# Designing a minibinder against a MaoC family dehydratase domain

The target was a MaoC family dehydratase N-terminal domain-containing protein from Betaproteobacteria: MRRDRKVQTLLKASLVAHGIKLDELAHALGDTPTAHDTARLGLFFGPTVVGYRNFVEAIELDLERALLGGHEMSWAWPFTPDEPVQAEMTMVDHQDKNGMEIGVFEARFTTPAGEPIQTQRTTFIERTARTGASPTE

The starting binder had 79 residues: HERYVIRLRVDPELDENGNQRAEIEAESLDTGERETERVTVSARDLMREFLQGPDARDLPPTQARRVRHRLLRRLIRRQ

Predicted complex (target, then binder):
Amino acid sequence: MRRDRKVQTLLKASLVAHGIKLDELAHALGDTPTAHDTARLGLFFGPTVVGYRNFVEAIELDLERALLGGHEMSWAWPFTPDEPVQAEMTMVDHQDKNGMEIGVFEARFTTPAGEPIQTQRTTFIERTARTGASPTE
Amino acid sequence: HERYVIRLRVDPELDENGNQRAEIEAESLDTGERETERVTVSARDLMREFLQGPDARDLPPTQARRVRHRLLRRLIRRQ
């Protein structure tokens, strides 16, 4: 895991919260009012908005030793159908302890004007021991 | 609308079956009320969801699952 990039922008993406994708997600969730509200919050996952390979390369994550350590979402607004969205990810914390390397990555989703929409934080852990078969590919 | 934080906390230790214990929490920033759900899930499935879940943009979603305080349950069903 790459620690020398703390507080640096690792990835940027321009996205669209496509209404058709929101509708597909809501339908699959049961097409209830709760499912529609939920789809407008959960359309994107921050670390992989540009594809998981780009994320793995950017942080040099060793997939044979990697575990998920946590994920946090907070939002100002649900995504609006067909809105343009800017996504930016940074490493906001890095620690070595007890033979584990721990990285915390923040994805900020904003309007093109920079107004906040949603923030996600994801924690990845690299252990000294392998986790078995890699989840890549 | 009500403001929330959704948190997933994952125990970094694996059990004998390669599973992690996890806790899903939803907290209202407006009321301070919290709801918590505990799950046990394969570490491989957690990593697959977080590395390949957004790749649903590259693959047709067969069914989307519930968002964050239930998102990780989607992984259990992909085995």
């Amino acid at each position: 895991m790459r620690r020398d990039r703390k507080v640096q922008t690792l990835l940027k993406a321009s996205l669209v919260a496509h209404g058709i994708k929101l509708d597909e997600l809501a339908h699959a969730l049961g097409d209830t009012p709760t499912a529609h509200d939920t789809a407008r919050l959960g359309l994107f996952f921050g670390p992989t908005v540009v594809g998981y390979r780009n994320f793995v390369e950017a942080i040099e994550l060793d997939l044979e030793r990697a575990l998920l350590g946590g994920h946090e979402m907070s939002w100002a607004w649900p995504f609006t159908p067909d809105e343009p969205v800017q996504a930016e990810m940074t490493m906001v914390d890095h620690q070595d302890k007890n033979g584990m390397e721990i990285g915390v990555f923040e994805a900020r989703f904003t309007t093109p004007a920079g107004e906040p929409i949603q923030t996600q934080r994801t924690t990845f852990i690299e252990r000294t021991a392998r986790t078995g078969a890699s989840p890549t590919e | 609308h009500e403001r929330y934080v959704i948190r997933l906390r994952v125990d970094p230790e694996l059990d004998e079956n390669g599973n992690q214990r996890a806790e899903i929490e939803a907290e209202s920033l407006d009321t301070g009320e919290r709801e918590t759900e505990r799950v046990t899930v394969s570490a491989r499935d957690l990593m697959r969801e977080f590395l390949q879940g957004p790749d649903a943009r590259d693959l047709p979603p067969t069914q989307a699952r519930r968002v964050r305080h239930r998102l990780l349950r989607r992984l259990i069903r992909r085995q």

All structures and binding effects here are model predictions, and experiments might show otherwise.

The site combined an exposed strand edge with neighbouring helices and loops. Binder I6, L8 and V10, in strand 1, made backbone hydrogen bonds to target M73, H71 and G69. Binder helix 1 covered hydrophobic target residues including L68, Y52 and F55, while helix 2 reached target F45. Each variant below mutated the template, meaning the best binder so far.

## 1. R68F

R68F improved predicted target engagement. In binder helix 2, arginine had rested against target F45, whereas phenylalanine met target M73. The pose shifted, bringing binder R65 onto target F45 and binder L72 onto target W75. An aromatic ring probably suited this greasy surface better than a charged group. This variant became the template.

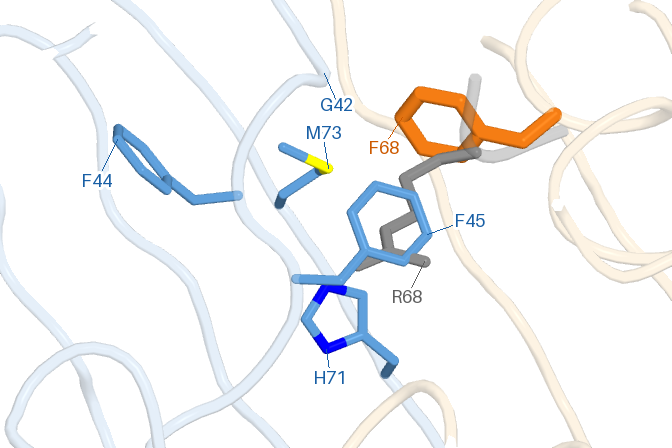
R68F near target F45 and M73, with the old side chain gray, the new one orange and target residues blue. Dashes in these pictures mark polar contacts in a single prediction; the text follows the consensus of the predictions, so the two can differ.

## 2. L14P/L72I

L14P/L72I was expected to leave binding about the same. Binder loop position 14 still touched target L67. In helix 2, isoleucine kept target W75 and exchanged target T38 for L41. Both replacements preserved nonpolar contact, which may explain the tie. The template stayed.

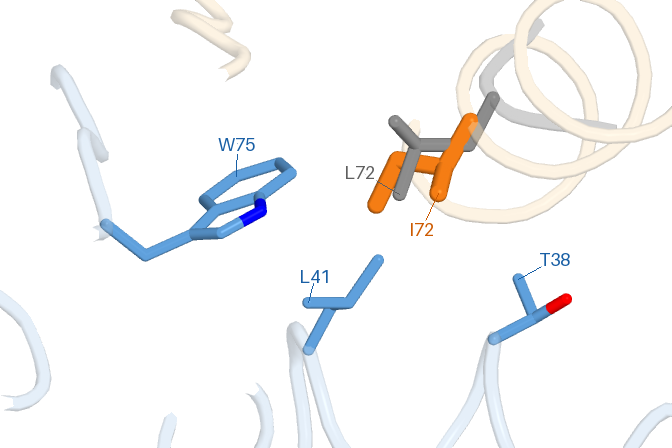
L72I beside target T38, L41 and W75.

## 3. E2Q/Q20R

Introducing E2Q/Q20R sharply decreased predicted affinity. Binder position 2 only grazed the target either way. In strand 2, Q20 had hydrogen-bonded to the backbone of target L68; arginine instead lay against target L67, which binder L14 no longer contacted. Losing that bond and the leucine contact was a plausible cause, although neither mutation was tested alone.

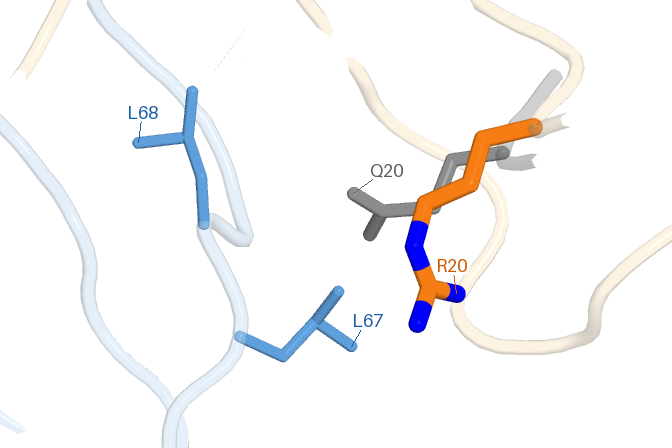
Q20R beside target L67 and L68.

## 4. V10Q/H69V

Against the template, V10Q/H69V lost on predicted affinity. In binder strand 1, glutamine bonded to the backbone of target G69 but lacked valine's packing against target L68 and G69. In helix 2, histidine had touched target L29 and hydrogen-bonded to T38, while valine reached only target A28. Binder L8, R65 and F68 also lost packing, which new contacts elsewhere apparently did not repay.

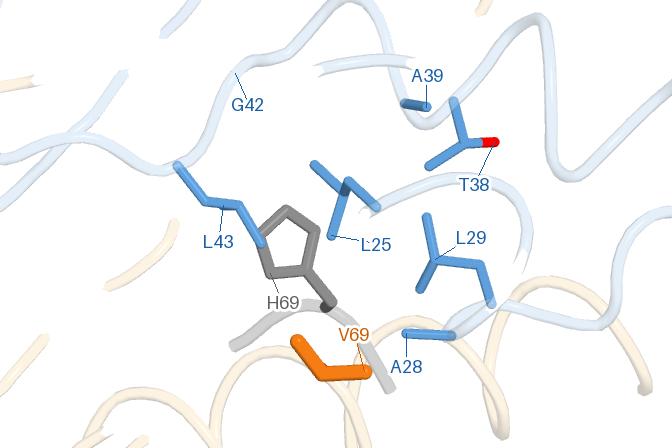
H69V among target A28, L29 and T38.

## 5. L14F/L46M

Carrying L14F/L46M, the binder was greatly impaired in modelled binding. Loop position 14 still met target L67, and position 46, in helix 1, still met target L68. Both side chains remained hydrophobic, and the contacts did not explain the drop.

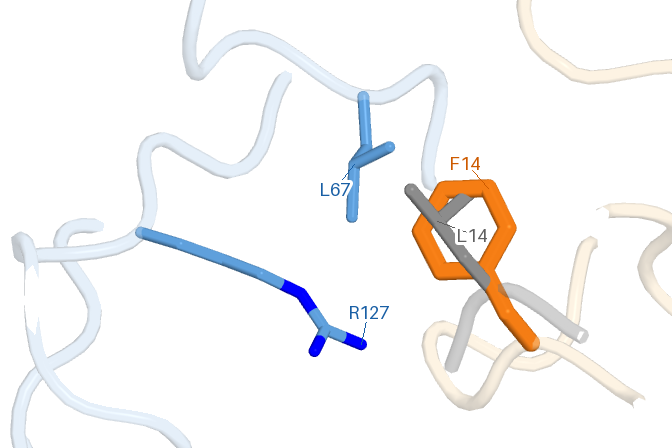
L14F near target L67 and R127.

## 6. R73Y

With R73Y, predicted engagement was comparable to the template's. Both side chains lay against target T34 from binder helix 2, suggesting that this contact did not need a positive charge. The mutation was not kept.

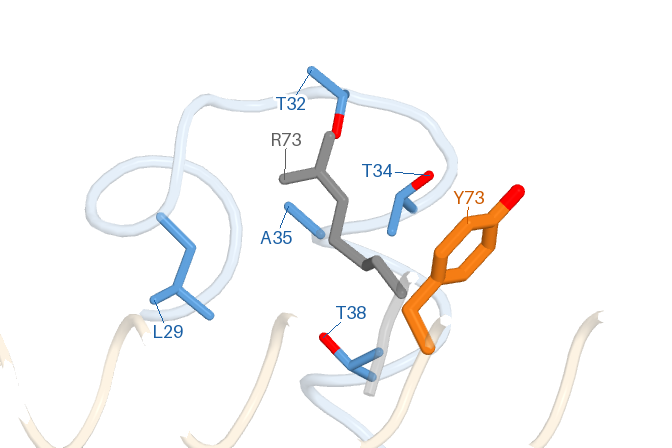
R73Y near target T34 and T38.

## 7. L8N/P61E

L8N/P61E was predicted to weaken binding. Asparagine in binder strand 1 retained both the backbone bond and the packing with target H71. Loop residue P61 had brushed target L25, but glutamate found no steady partner. Placing a polar amide at the strand interface may have carried a desolvation cost, though the contacts changed too little to tell.

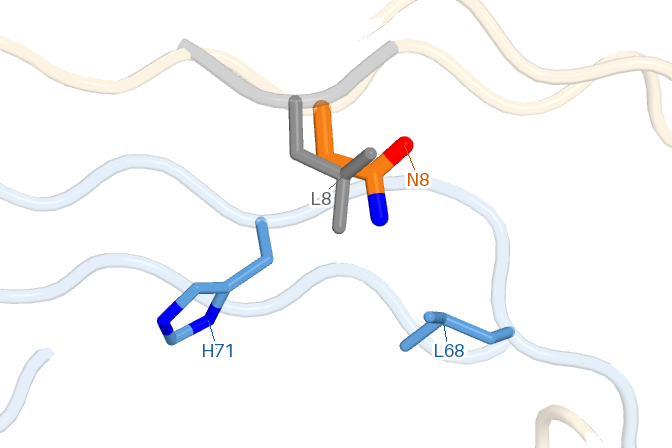
L8N beside target L68 and H71.

## 8. E13D/L14A

Introducing E13D/L14A lowered computed affinity. In this binder loop, either acid at position 13 only skimmed target R127. Alanine at 14 scarcely reached target L67, against which leucine had packed, so the shorter side chain was the likelier culprit.

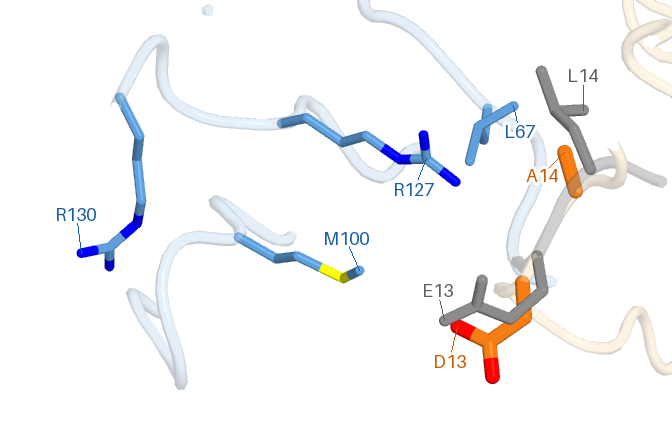
L14A and E13D near target L67 and R127.

## 9. V5P/V10H

V5P/V10H fell behind the template in predicted affinity. Binder V5 had contacted target E72 and S74, while proline merely grazed target W75. Histidine at 10 kept target L68 but traded G69 for G70. Valine favors strands and proline tends to disrupt them, so binder strand 1 may have fitted the target's edge less well.

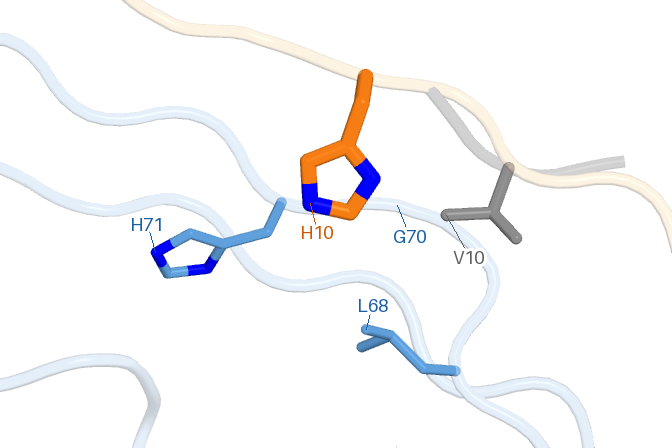
V10H near target L68, G70 and H71, with the old binder laid onto the new pose.

## 10. L14R

Carrying L14R, the binder was essentially unchanged in predicted binding. Arginine still packed against target L67, presumably through its aliphatic stem. This loop position therefore seemed not to require leucine specifically. The template was retained.

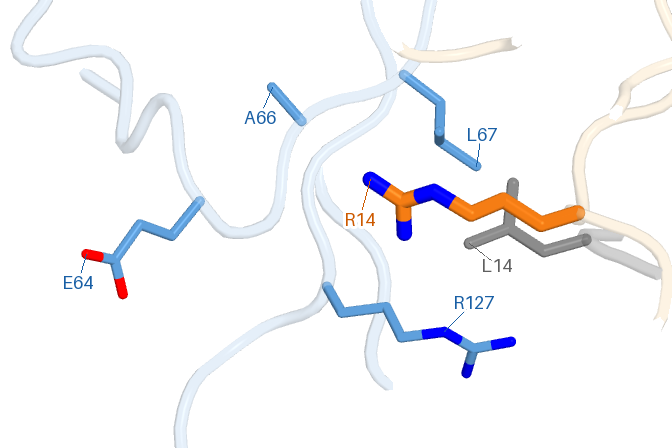
L14R near target E64, L67 and R127.

## 11. F50H/R65T

F50H/R65T raised modelled engagement. In binder helix 1, histidine kept phenylalanine's contacts with target F45, L68 and H71, but lost target T122 and a backbone bond to T48. Threonine in helix 2 still touched target F45. Binder L14, R44 and R48 gained target T131, A133 and P135, respectively. The smaller side chains may have let the binder settle against that target loop, though their contributions could not be separated. Both were carried forward in the new template.

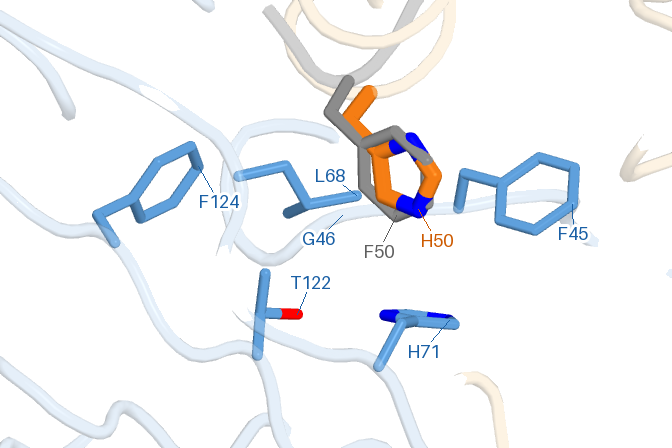
F50H among target F45, L68, H71 and T122.

## 12. R48M/L72M

R48M/L72M was expected to weaken binding. Binder position 48, in helix 1, moved from target P135 to Y52, and position 72, in helix 2, from target W75 to T38. The pose shifted: helix 1 gained packing around target F45, P47 and T48, but binder V10 lost its backbone bond and L14 left target T131. The new packing apparently did not offset these losses.

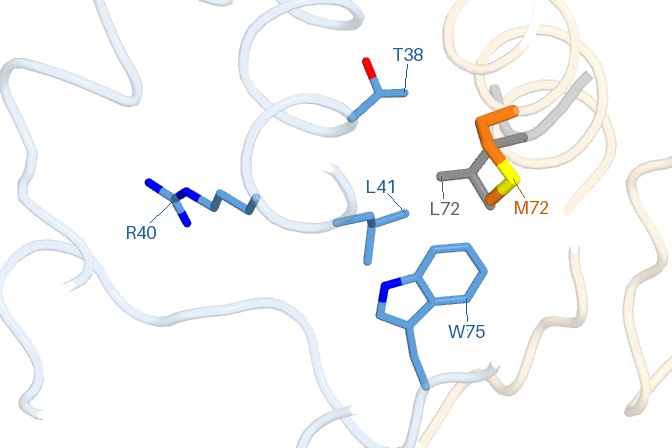
L72M near target T38 and W75.

## 13. H1Y/H50W

Introducing H1Y/H50W caused a large fall in predicted affinity. Tyrosine at the binder's N-terminus kept target W77 and added P78. Tryptophan in helix 1 gained target P47 and a backbone bond to T48, but left L68. Binder V10 lost its backbone bond, while L14 and R44 lost target T131 and A133. The bulky indole may have pushed the binder out of place, although H1Y could have contributed.

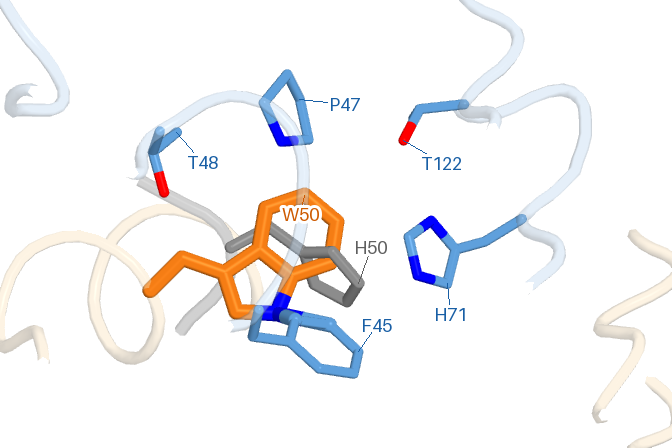
H50W near target F45, P47 and H71, with the old binder laid onto the new pose.

## 14. Y4E/H50T

Against the template, Y4E/H50T roughly tied on predicted affinity. Glutamate in binder strand 1 preserved the backbone bond and packing with target W75, and added a salt bridge to target R40. Threonine in helix 1 exchanged target F45, L68 and H71 for F124. Binder M47 lost target L68, while binder R77 paired with target D37. The salt bridges may have balanced the lost packing. Neither mutation was kept.

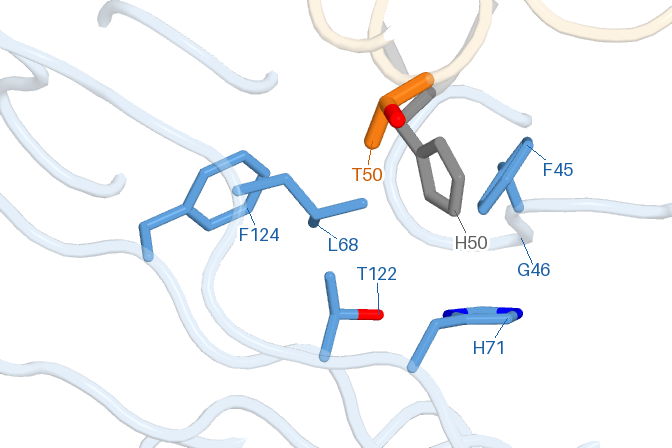
H50T among target F45, L68, H71 and F124.

## 15. E49N/P54E

Carrying E49N/P54E, the binder was impaired in predicted binding. Position 49, in helix 1, left target F45 and hydrogen-bonded to the backbone of target T48. Glutamate at loop position 54 only grazed target K21, making no salt bridge. Binder R48 and L51 lost target P135 and F55, and binder V10 lost its backbone bond. One new polar contact was probably poor compensation.

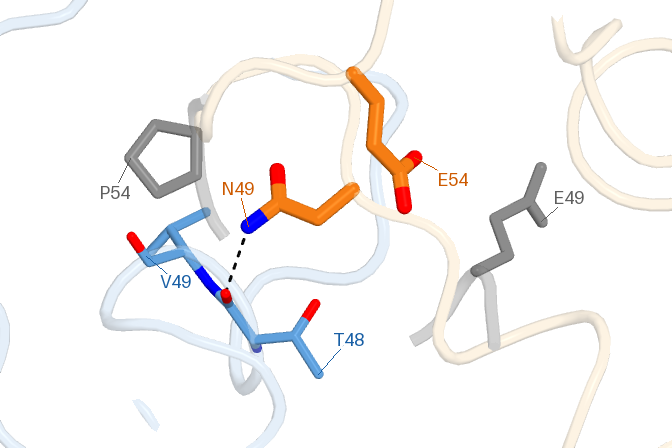
P54E and E49N near target T48 and V49, with the old binder laid onto the new pose.

## 16. A22I/P54I

A22I/P54I enhanced predicted engagement. Binder position 22, in strand 2, had no steady target contact before or after. At loop position 54, proline had brushed target K21 and V49, whereas isoleucine packed against target F45. Binder L51 gained target P47, and binder Q52 gained target Y52. Added hydrophobic contact plausibly helped, although I22 may have acted through the binder's fold. Binder V5 lost target S74, and V10 touched target G70 but lost its backbone bond to G69, so that bond appeared dispensable. Both mutations were kept.

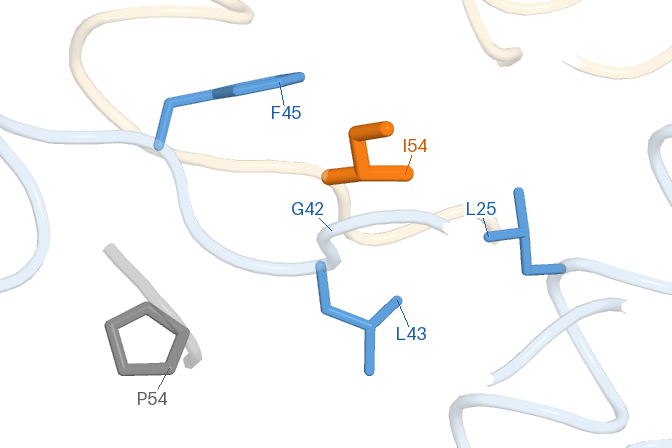
P54I near target L25, L43 and F45, with the old binder laid onto the new pose.

## What this target wants from a binder

The best design combined A22I/F50H/P54I/R65T/R68F: HERYVIRLRVDPELDENGNQRIEIEAESLDTGERETERVTVSARDLMREHLQGIDARDLPPTQATRVFHRLLRRLIRRQ

Its predicted binding was far better than the starting binder's, and its interface was modelled with confidence.

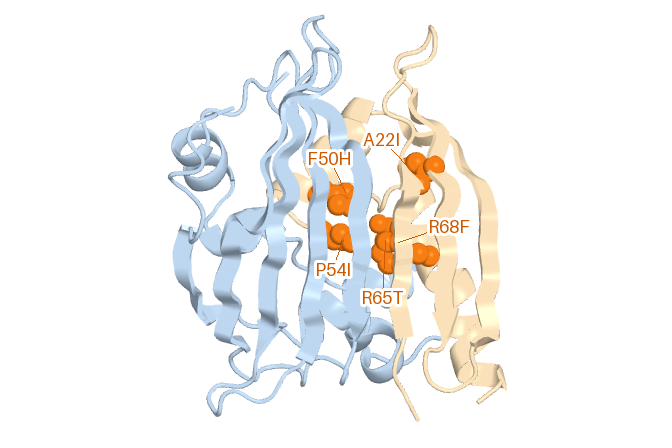
The final complex, with the target pale blue, the binder pale orange and side chains that differ from the start as orange spheres.

The predictions favored a regular binder strand, with positions 4, 6 and 8 bonding to the backbone of target W75, M73 and H71. Nearby, they favored nonpolar L8 and V10, Q20 bonding to target L68, and a side chain at 14 able to reach target L67.

Binder L46, M47 and L51 supplied hydrophobic cover around target L68, F124 and F55. The preferred design also placed isoleucine at 54 against target F45, histidine at 50 beside target H71, and L72 on target W75. Phenylalanine at 68, against target M73, was the only gain isolated to one mutation. Charged binder D55, R57 and R73 paired with target K21, E24 and D31, though the value of those bridges was not established.

The predictions disfavored variants with proline at 5, polar residues at 8 or 10, alanine or phenylalanine at 14, arginine at 20, or tryptophan at 50. Each came with a second mutation, so these cautions remain inferences.